User: The target is a four-helix bundle copper-binding protein from Bacillus weihaiensis: MYTKAYKEEWNVNHQQIQECIQACIEAMTASNACYSACLEEDHVKEMTECIKLDRECADICRVAITSMQTHSPFMMEICKLCADVCEACAKECDKHPHDHCRKCAEACYRCANLCRNMSA
The starting design is a 78-residue minibinder: MTEEEIREKILAALGNEKALEQILERVERKREWLKSGKIKESKVREWLEVMAEGYFPGDEELQEEVVDFYYEKILRER

Computed backbone of the complex, before any changes:
Amino acid sequence: MYTKAYKEEWNVNHQQIQECIQACIEAMTASNACYSACLEEDHVKEMTECIKLDRECADICRVAITSMQTHSPFMMEICKLCADVCEACAKECDKHPHDHCRKCAEACYRCANLCRNMSA
Amino acid sequence: MTEEEIREKILAALGNEKALEQILERVERKREWLKSGKIKESKVREWLEVMAEGYFPGDEELQEEVVDFYYEKILRER
């Protein structure tokens, strides 16, 4: 009966990883979209920190996705950094009432939570 | 439902205290936005629903409990 319990635990861990990968894909997508939208705002100078963090967030999410897909021995460290960057991006985007900032904040908070659980 | 009870449910679902603290900070920011007129009351509930789905995908019961509790808290404390 060890085989059934082992397979169920393996499926749970696999599902956790796949959910984190998907959250990173969504955060990368939202951060790239937010980056482009911020550059089109009338008062773009007010969006400078959001723009910087959108770039950082999208880049680290791409690395985290690859590390999880390839089972990198550095996966946990990369996910920890990804969580920190996504949280910083989310907090900054959350200060702005624009739709693209709201969408980015939601995706990045979720990504940060899931990545933090991966690195725990 | 008490605030301690909903916080315990959130923590159990998310698995880390930092995510709970994020939710509480975000709720407080929306209360401040409501008070200052940056957001309308009708949009507060909509925002809470989007937030709850983001943190608790697939758990509609918890989503509703979180939305109901924090919507009342925001309105009471604005």
């Amino acid at each position: 009966m060890y085989t059934k319990a082992y397979k169920e635990e393996w499926n749970v861990n696999h599902q956790q990883i796949q959910e984190c990968i998907q959250a990173c894909i969504e955060a990368m997508t939202a951060s790239n979209a937010c980056y482009s939208a911020c550059l089109e705002e009338d008062h773009v100078k007010e969006m400078t920190e959001c723009i910087k963090l959108d770039r950082e967030c999208a880049d680290i999410c791409r690395v985290a996705i690859t590390s999880m897909q390839t089972h990198s021995p550095f996966m946990m460290e990369i996910c920890k950094l990804c969580a920190d960057v996504c949280e910083a991006c989310a907090k900054e985007c959350d200060k702005h009432p624009h739709d693209h900032c709201r969408k980015c904040a939601e995706a990045c908070y979720r990504c940060a939570n899931l990545c933090r659980n991966m690195s725990a | 439902m008490t605030e301690e009870e909903i916080r315990e449910k959130i923590l159990a679902a998310l698995g880390n205290e930092k995510a709970l603290e994020q939710i509480l900070e975000r709720v407080e920011r929306k209360r401040e936005w409501l008070k200052s007129g940056k957001i309308k009351e009708s949009k507060v509930r909509e925002w809470l629903e989007v937030m709850a789905e983001g943190y608790f995908p697939g758990d509609e019961e918890l989503q509703e409990e979180v939305v109901d509790f924090y919507y009342e808290k925001i309105l009471r404390e604005r």
How does it sit?

Model: Mainly along its second helix, where K18, R26 and R29 form salt bridges with the target's E87, D94 and E106. Binder Q22 and R26 lie against target Y109, and W33 against target K95 and P97. Throughout, residues numbered above 78 are the target's and the rest are the binder's. All structures and binding outcomes here come from computation, not measurement.

User: What does K18->Q do in helix 2?

Model: It is predicted to be tolerated, and the start remains the running best. Glutamine gives up the salt bridge to E87 but hydrogen-bonds to R116, whose positive charge sat close to lysine's. These effects may cancel.

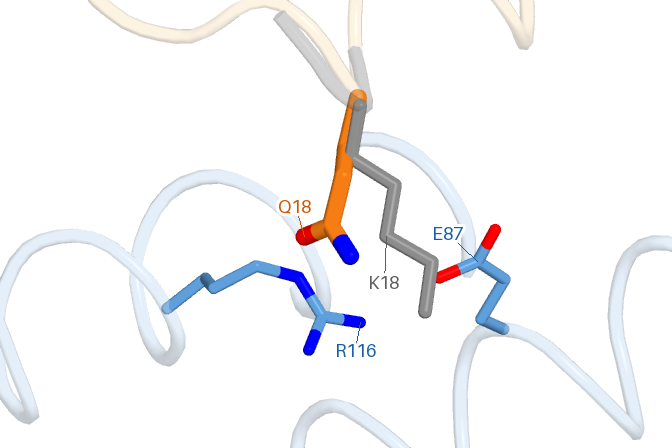
K18->Q near target E87 and R116, with the old side chain gray, the new one orange and target residues blue. Only one of the repeated predictions is pictured each time, with dashes for its possible hydrogen bonds; the discussion ignores those that don't recur across predictions.

User: And K18->R?

Model: This substitution is expected to enhance affinity and becomes the running best. Arginine, like lysine, pairs with E87 and lies against R116, so the contacts don't explain the gain.

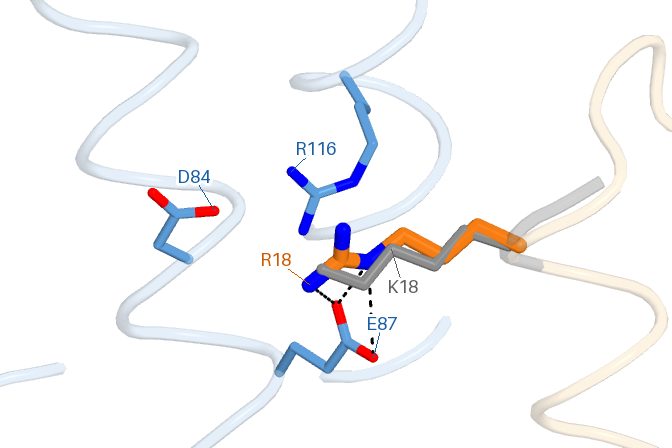
K18->R with target D84, E87 and R116.

User: How does M51->I fare in helix 3?

Model: It is a predicted loss. Both side chains only graze E106. Elsewhere a K30 salt bridge to D94 appears, but hydrogen bonds from N16 to N117 and Q22 to E87 disappear, suggesting an indirect effect.

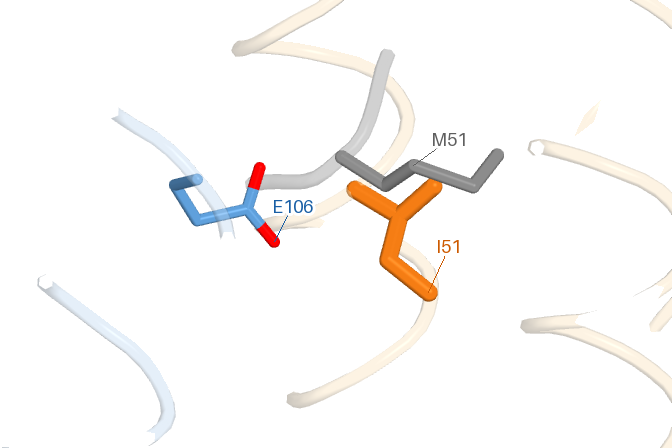
M51->I beside target E106.

User: What about R18->K + P57->A?

Model: The pair is predicted to be severely damaging, with no reliable placement on the target. Since the start docks with K18, suspicion falls on replacing P57. That proline hardly reaches R110, but its rigidity may shape the binder's loop.

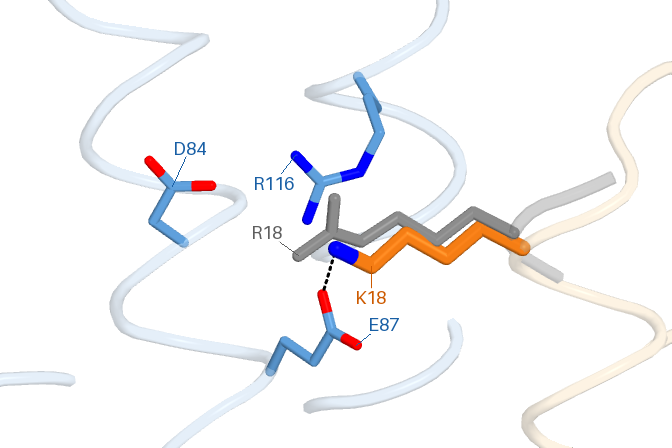
R18->K with target D84, E87 and R116.

User: What happens with M51->F?

Model: It is expected to reduce affinity. The ring makes no more of E106 than methionine does, and neighboring V50 loses touch with that residue. Flexible methionine may fit here better than a branched or aromatic side chain.

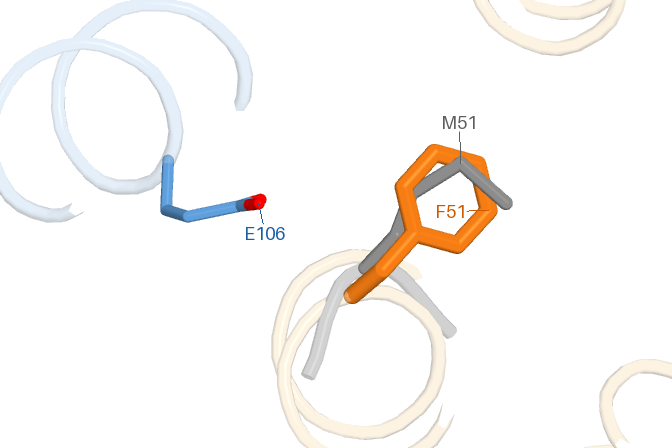
M51->F beside target E106.

User: And W47->R + V50->Y, both in helix 3?

Model: Together they are predicted to be advantageous, giving a new running best. Tryptophan simply rests against R102; arginine keeps that contact despite the like charge and adds a hydrogen bond to the P97 backbone. Tyrosine spans R102 and E106, where valine reaches only E106. Either substitution could be responsible.

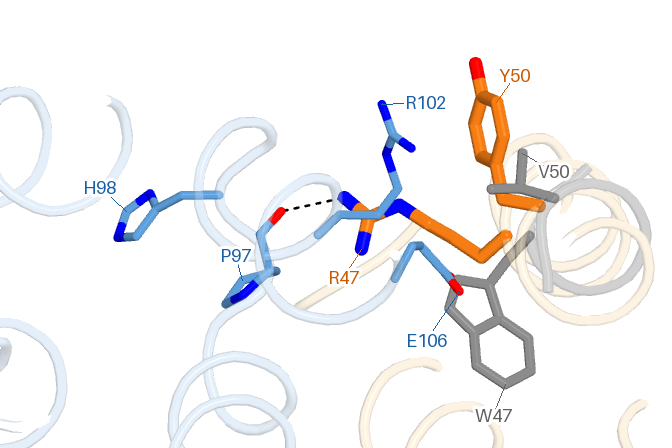
W47->R + V50->Y with target P97, H98, R102 and E106.

User: What comes of A19->L + W33->N?

Model: A large predicted gain, and the pair joins the running best. Leucine reaches N113, which alanine no longer steadily touches. Asparagine trades tryptophan's broad contact with D94 through P97 for a hydrogen bond to the D94 backbone. Binder loop residue K38 now bonds to the K95 backbone, and I39 meets P97. Removing the bulky ring may let that loop approach, though the credit can't be divided.

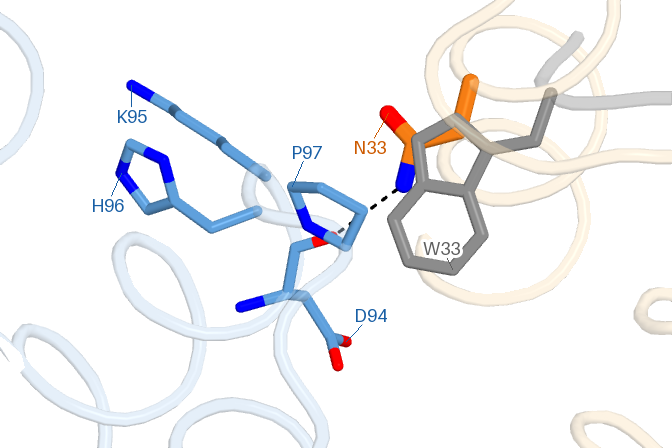
W33->N with target D94, K95, H96 and P97.

User: What about L62->A + Q63->A in helix 4?

Model: This step is predicted to be neutral and isn't kept. Neither position engages the target before or after.

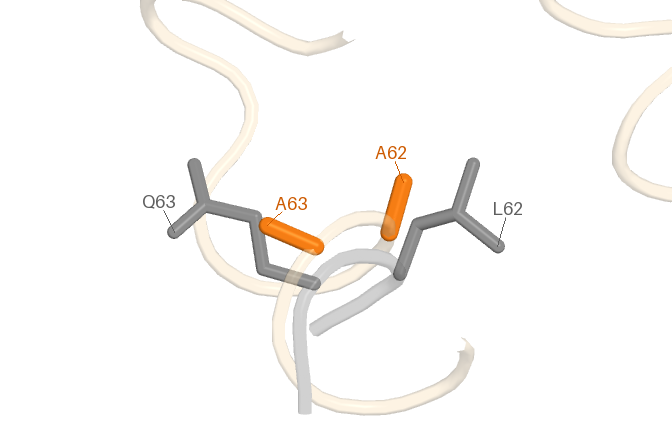
L62->A + Q63->A, with no target residue near enough to draw.

User: How does R18->H + R26->K do?

Model: It is expected to reduce affinity sharply, and no dependable pose emerges. The arginines link to E87, D94 and E106. Histidine is shorter and mostly uncharged, while lysine has fewer hydrogen-bond donors for bridging two acids, so either could be at fault.

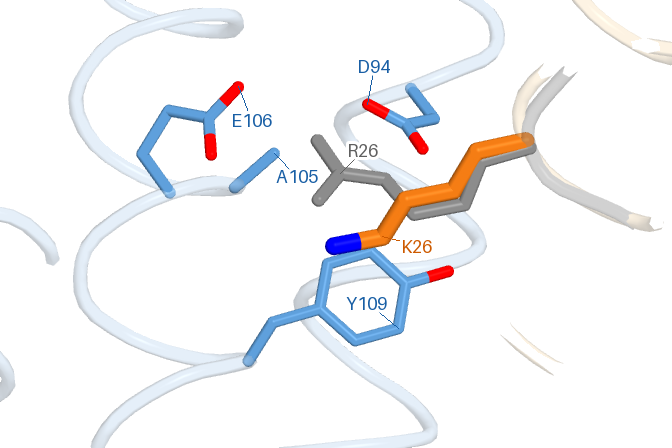
R26->K laid onto the earlier design's pose, with target D94, A105, E106 and Y109.

User: And E72->D?

Model: It is predicted to be tolerated, leaving the running best unchanged. This helix 4 position has no steady contact with the target at either length.

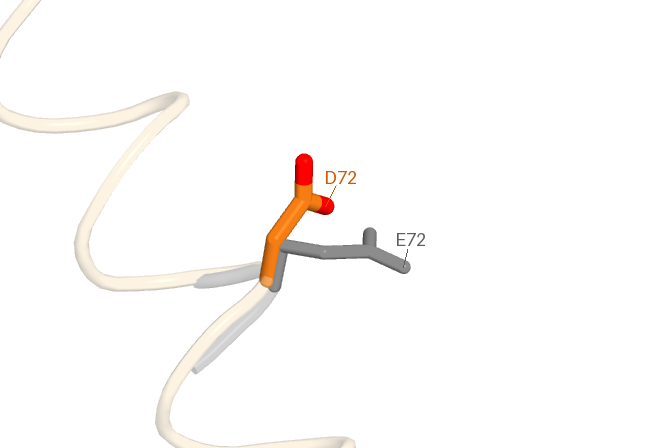
E72->D, with no target residue near enough to draw.

User: What does R18->E do?

Model: It brings a large predicted loss. The E87 salt bridge and the contact with R116 both vanish. Since neutral glutamine is tolerated in the starting design, repulsion from E87 may matter more than the missing bridge.

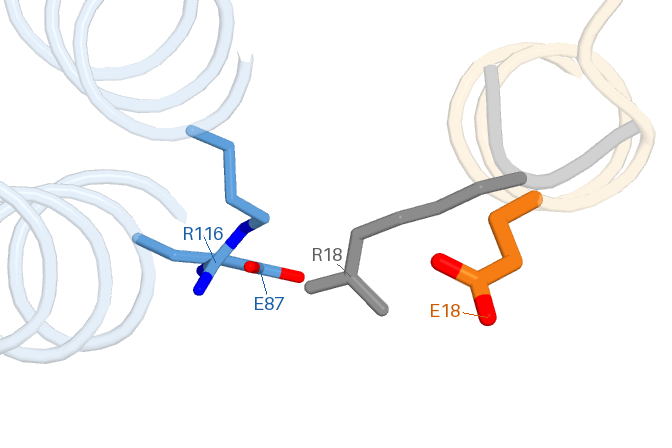
R18->E with target E87 and R116.

User: What about L19->Q + N33->Y?

Model: These are predicted to be strongly damaging. Glutamine still touches N113. Tyrosine lies against D94 and K95 without asparagine's backbone hydrogen bond, and I39 loses P97. That fits the idea that a ring at 33 obstructs the binder's loop, though losing leucine may also contribute.

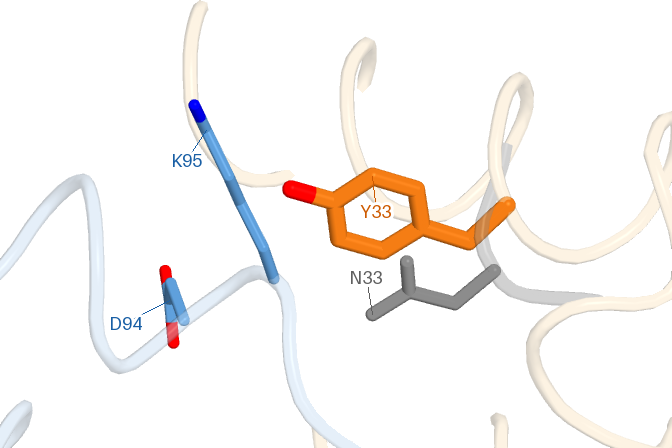
N33->Y with target D94 and K95.

User: And R29->Y + R47->K?

Model: The outcome is a predicted loss. Tyrosine covers D94 and K95 as arginine does, but has no charge to complement D94. Lysine retains the P97 backbone bond and lets go of R102. Nearby, N33 switches its backbone bond from D94 to K95, and K38 loses its own. No single cause stands out.

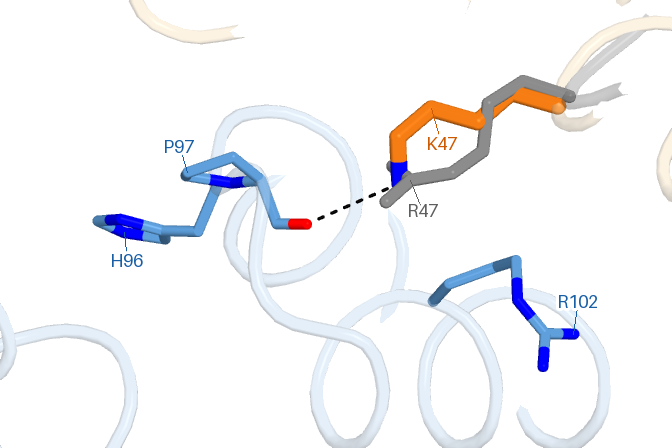
R47->K with target H96, P97 and R102.

User: How does Q22->P + Y50->F fare?

Model: Affinity is expected to fall steeply, and the binder finds no convincing position. Q22 lies against Y109 and hydrogen-bonds to N113; proline can't make that bond and tends to break helices. It seems a likelier cause than removing Y50's hydroxyl near R102, but the two aren't separated.

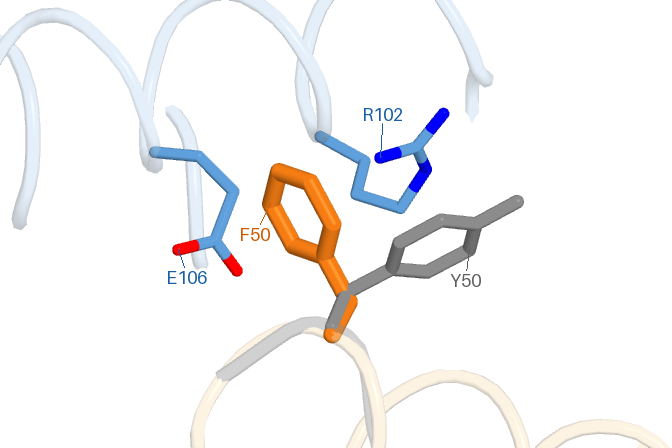
Y50->F laid onto the earlier design's pose, with target R102 and E106.

User: What about Q22->D alone?

Model: It is predicted to be highly damaging, with no trustworthy pose. Aspartate is shorter than glutamine, so it may miss Y109 and N113, and it brings negative charge near E87.

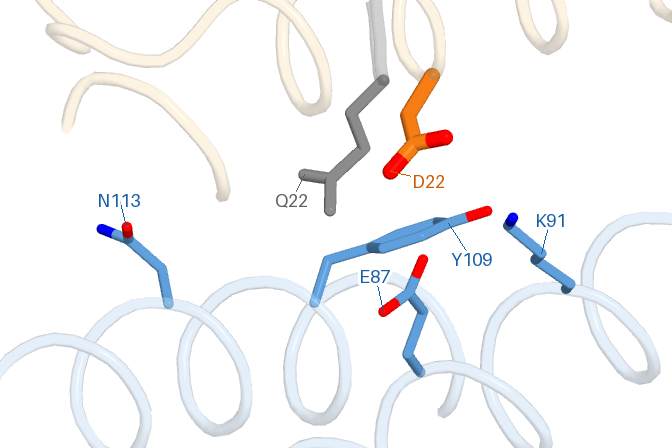
Q22->D with target E87, K91, Y109 and N113.

User: And R26->N + K30->D?

Model: A large predicted loss, with the docking left uncertain. Asparagine can't reproduce R26's salt bridges to D94 and E106. K30 only brushes D94, but aspartate there would plausibly repel it.

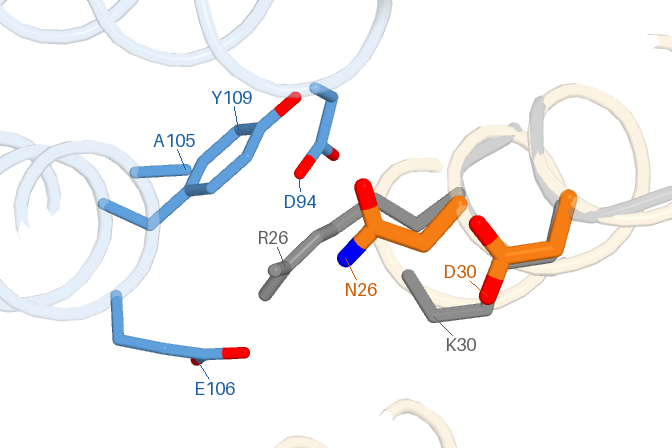
R26->N + K30->D laid onto the earlier design's pose, with target D94, A105, E106 and Y109.

User: What does E25->K + R29->F do?

Model: It is expected to reduce affinity. Glutamate is only marginally in touch with K91, whereas lysine presses a like charge against it. Phenylalanine adds K91 to arginine's contacts with D94 and K95, but drops the charge. Poorer charge matching may outweigh the extra contact.

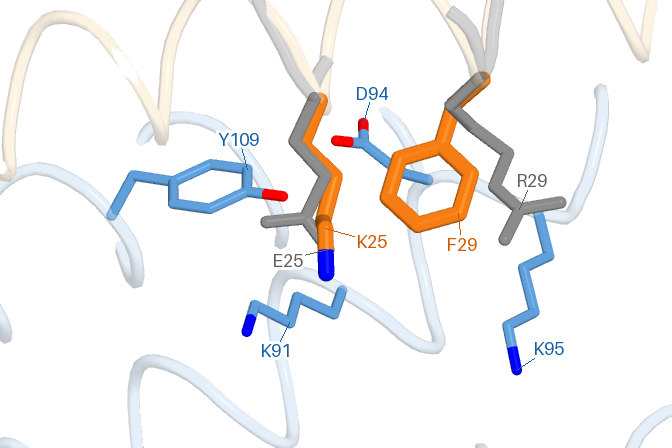
E25->K + R29->F with target K91, D94, K95 and Y109.

User: What about R26->A?

Model: It is predicted to be severely damaging, and no credible pose remains. Alanine can neither bridge D94 and E106 nor cover Y109. As a lone substitution, it points to R26 as an anchor, which could also explain both paired steps that replace it.

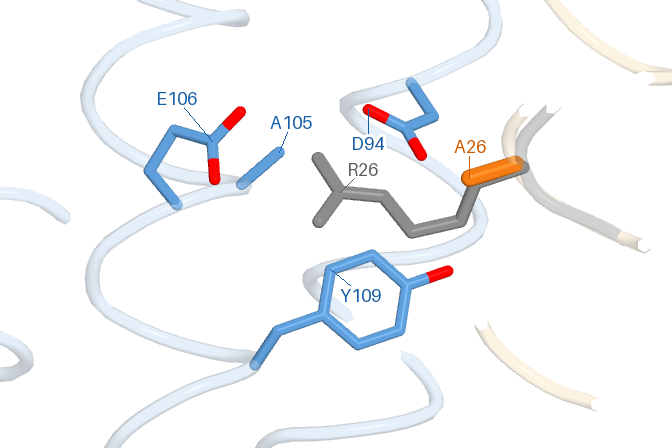
R26->A laid onto the earlier design's pose, with target D94, A105, E106 and Y109.

User: And R47->Y?

Model: This is a large predicted loss. Tyrosine still rests against R102 and removes the like charge, but the hydrogen bond to the P97 backbone goes. That bond appears to be worth more than relief from repulsion.

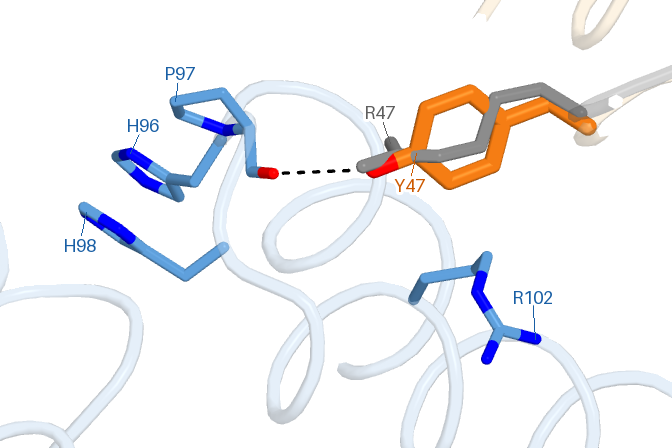
R47->Y with target H96, P97, H98 and R102.

User: Which design is best overall?

Model: The one carrying K18->R + A19->L + W33->N + W47->R + V50->Y, a large predicted gain over the start, with a confidently modelled interface.
Its sequence is: MTEEEIREKILAALGNERLLEQILERVERKRENLKSGKIKESKVRERLEYMAEGYFPGDEELQEEVVDFYYEKILRER

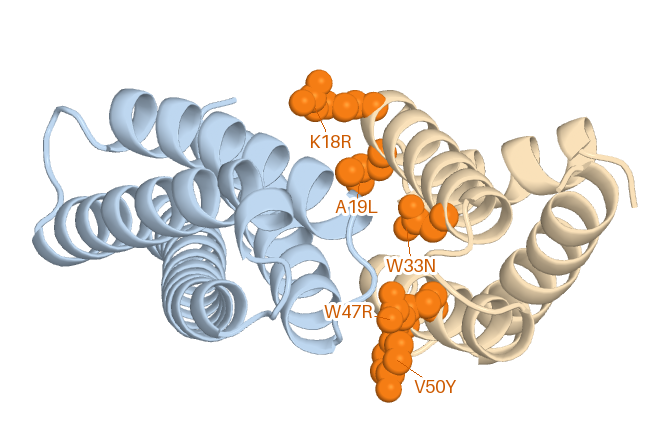
The final complex, with the target pale blue, the binder pale orange and side chains that differ from the start as orange spheres.

User: What does this target want from a binder?

Model: The predictions favor long, positive side chains facing its acids: arginine at binder position 26 between D94 and E106, and at 18 beside E87. They favor glutamine at 22 against Y109 and N113, and hydrogen bonds to the target backbone from D94 to P97, supplied by N33, K38 and R47. L19 against N113, N33, Y50 against R102 and R29 across D94 and K95 are supported only by paired substitutions.

They disfavor acids at 18 or 22, alanine at 26, tyrosine at 47 and isoleucine or phenylalanine at 51. Less certainly, they argue against rings at 29 or 33, proline within helix 2 and replacing P57. The substitutions at 62, 63 and 72, away from the interface, make little predicted difference.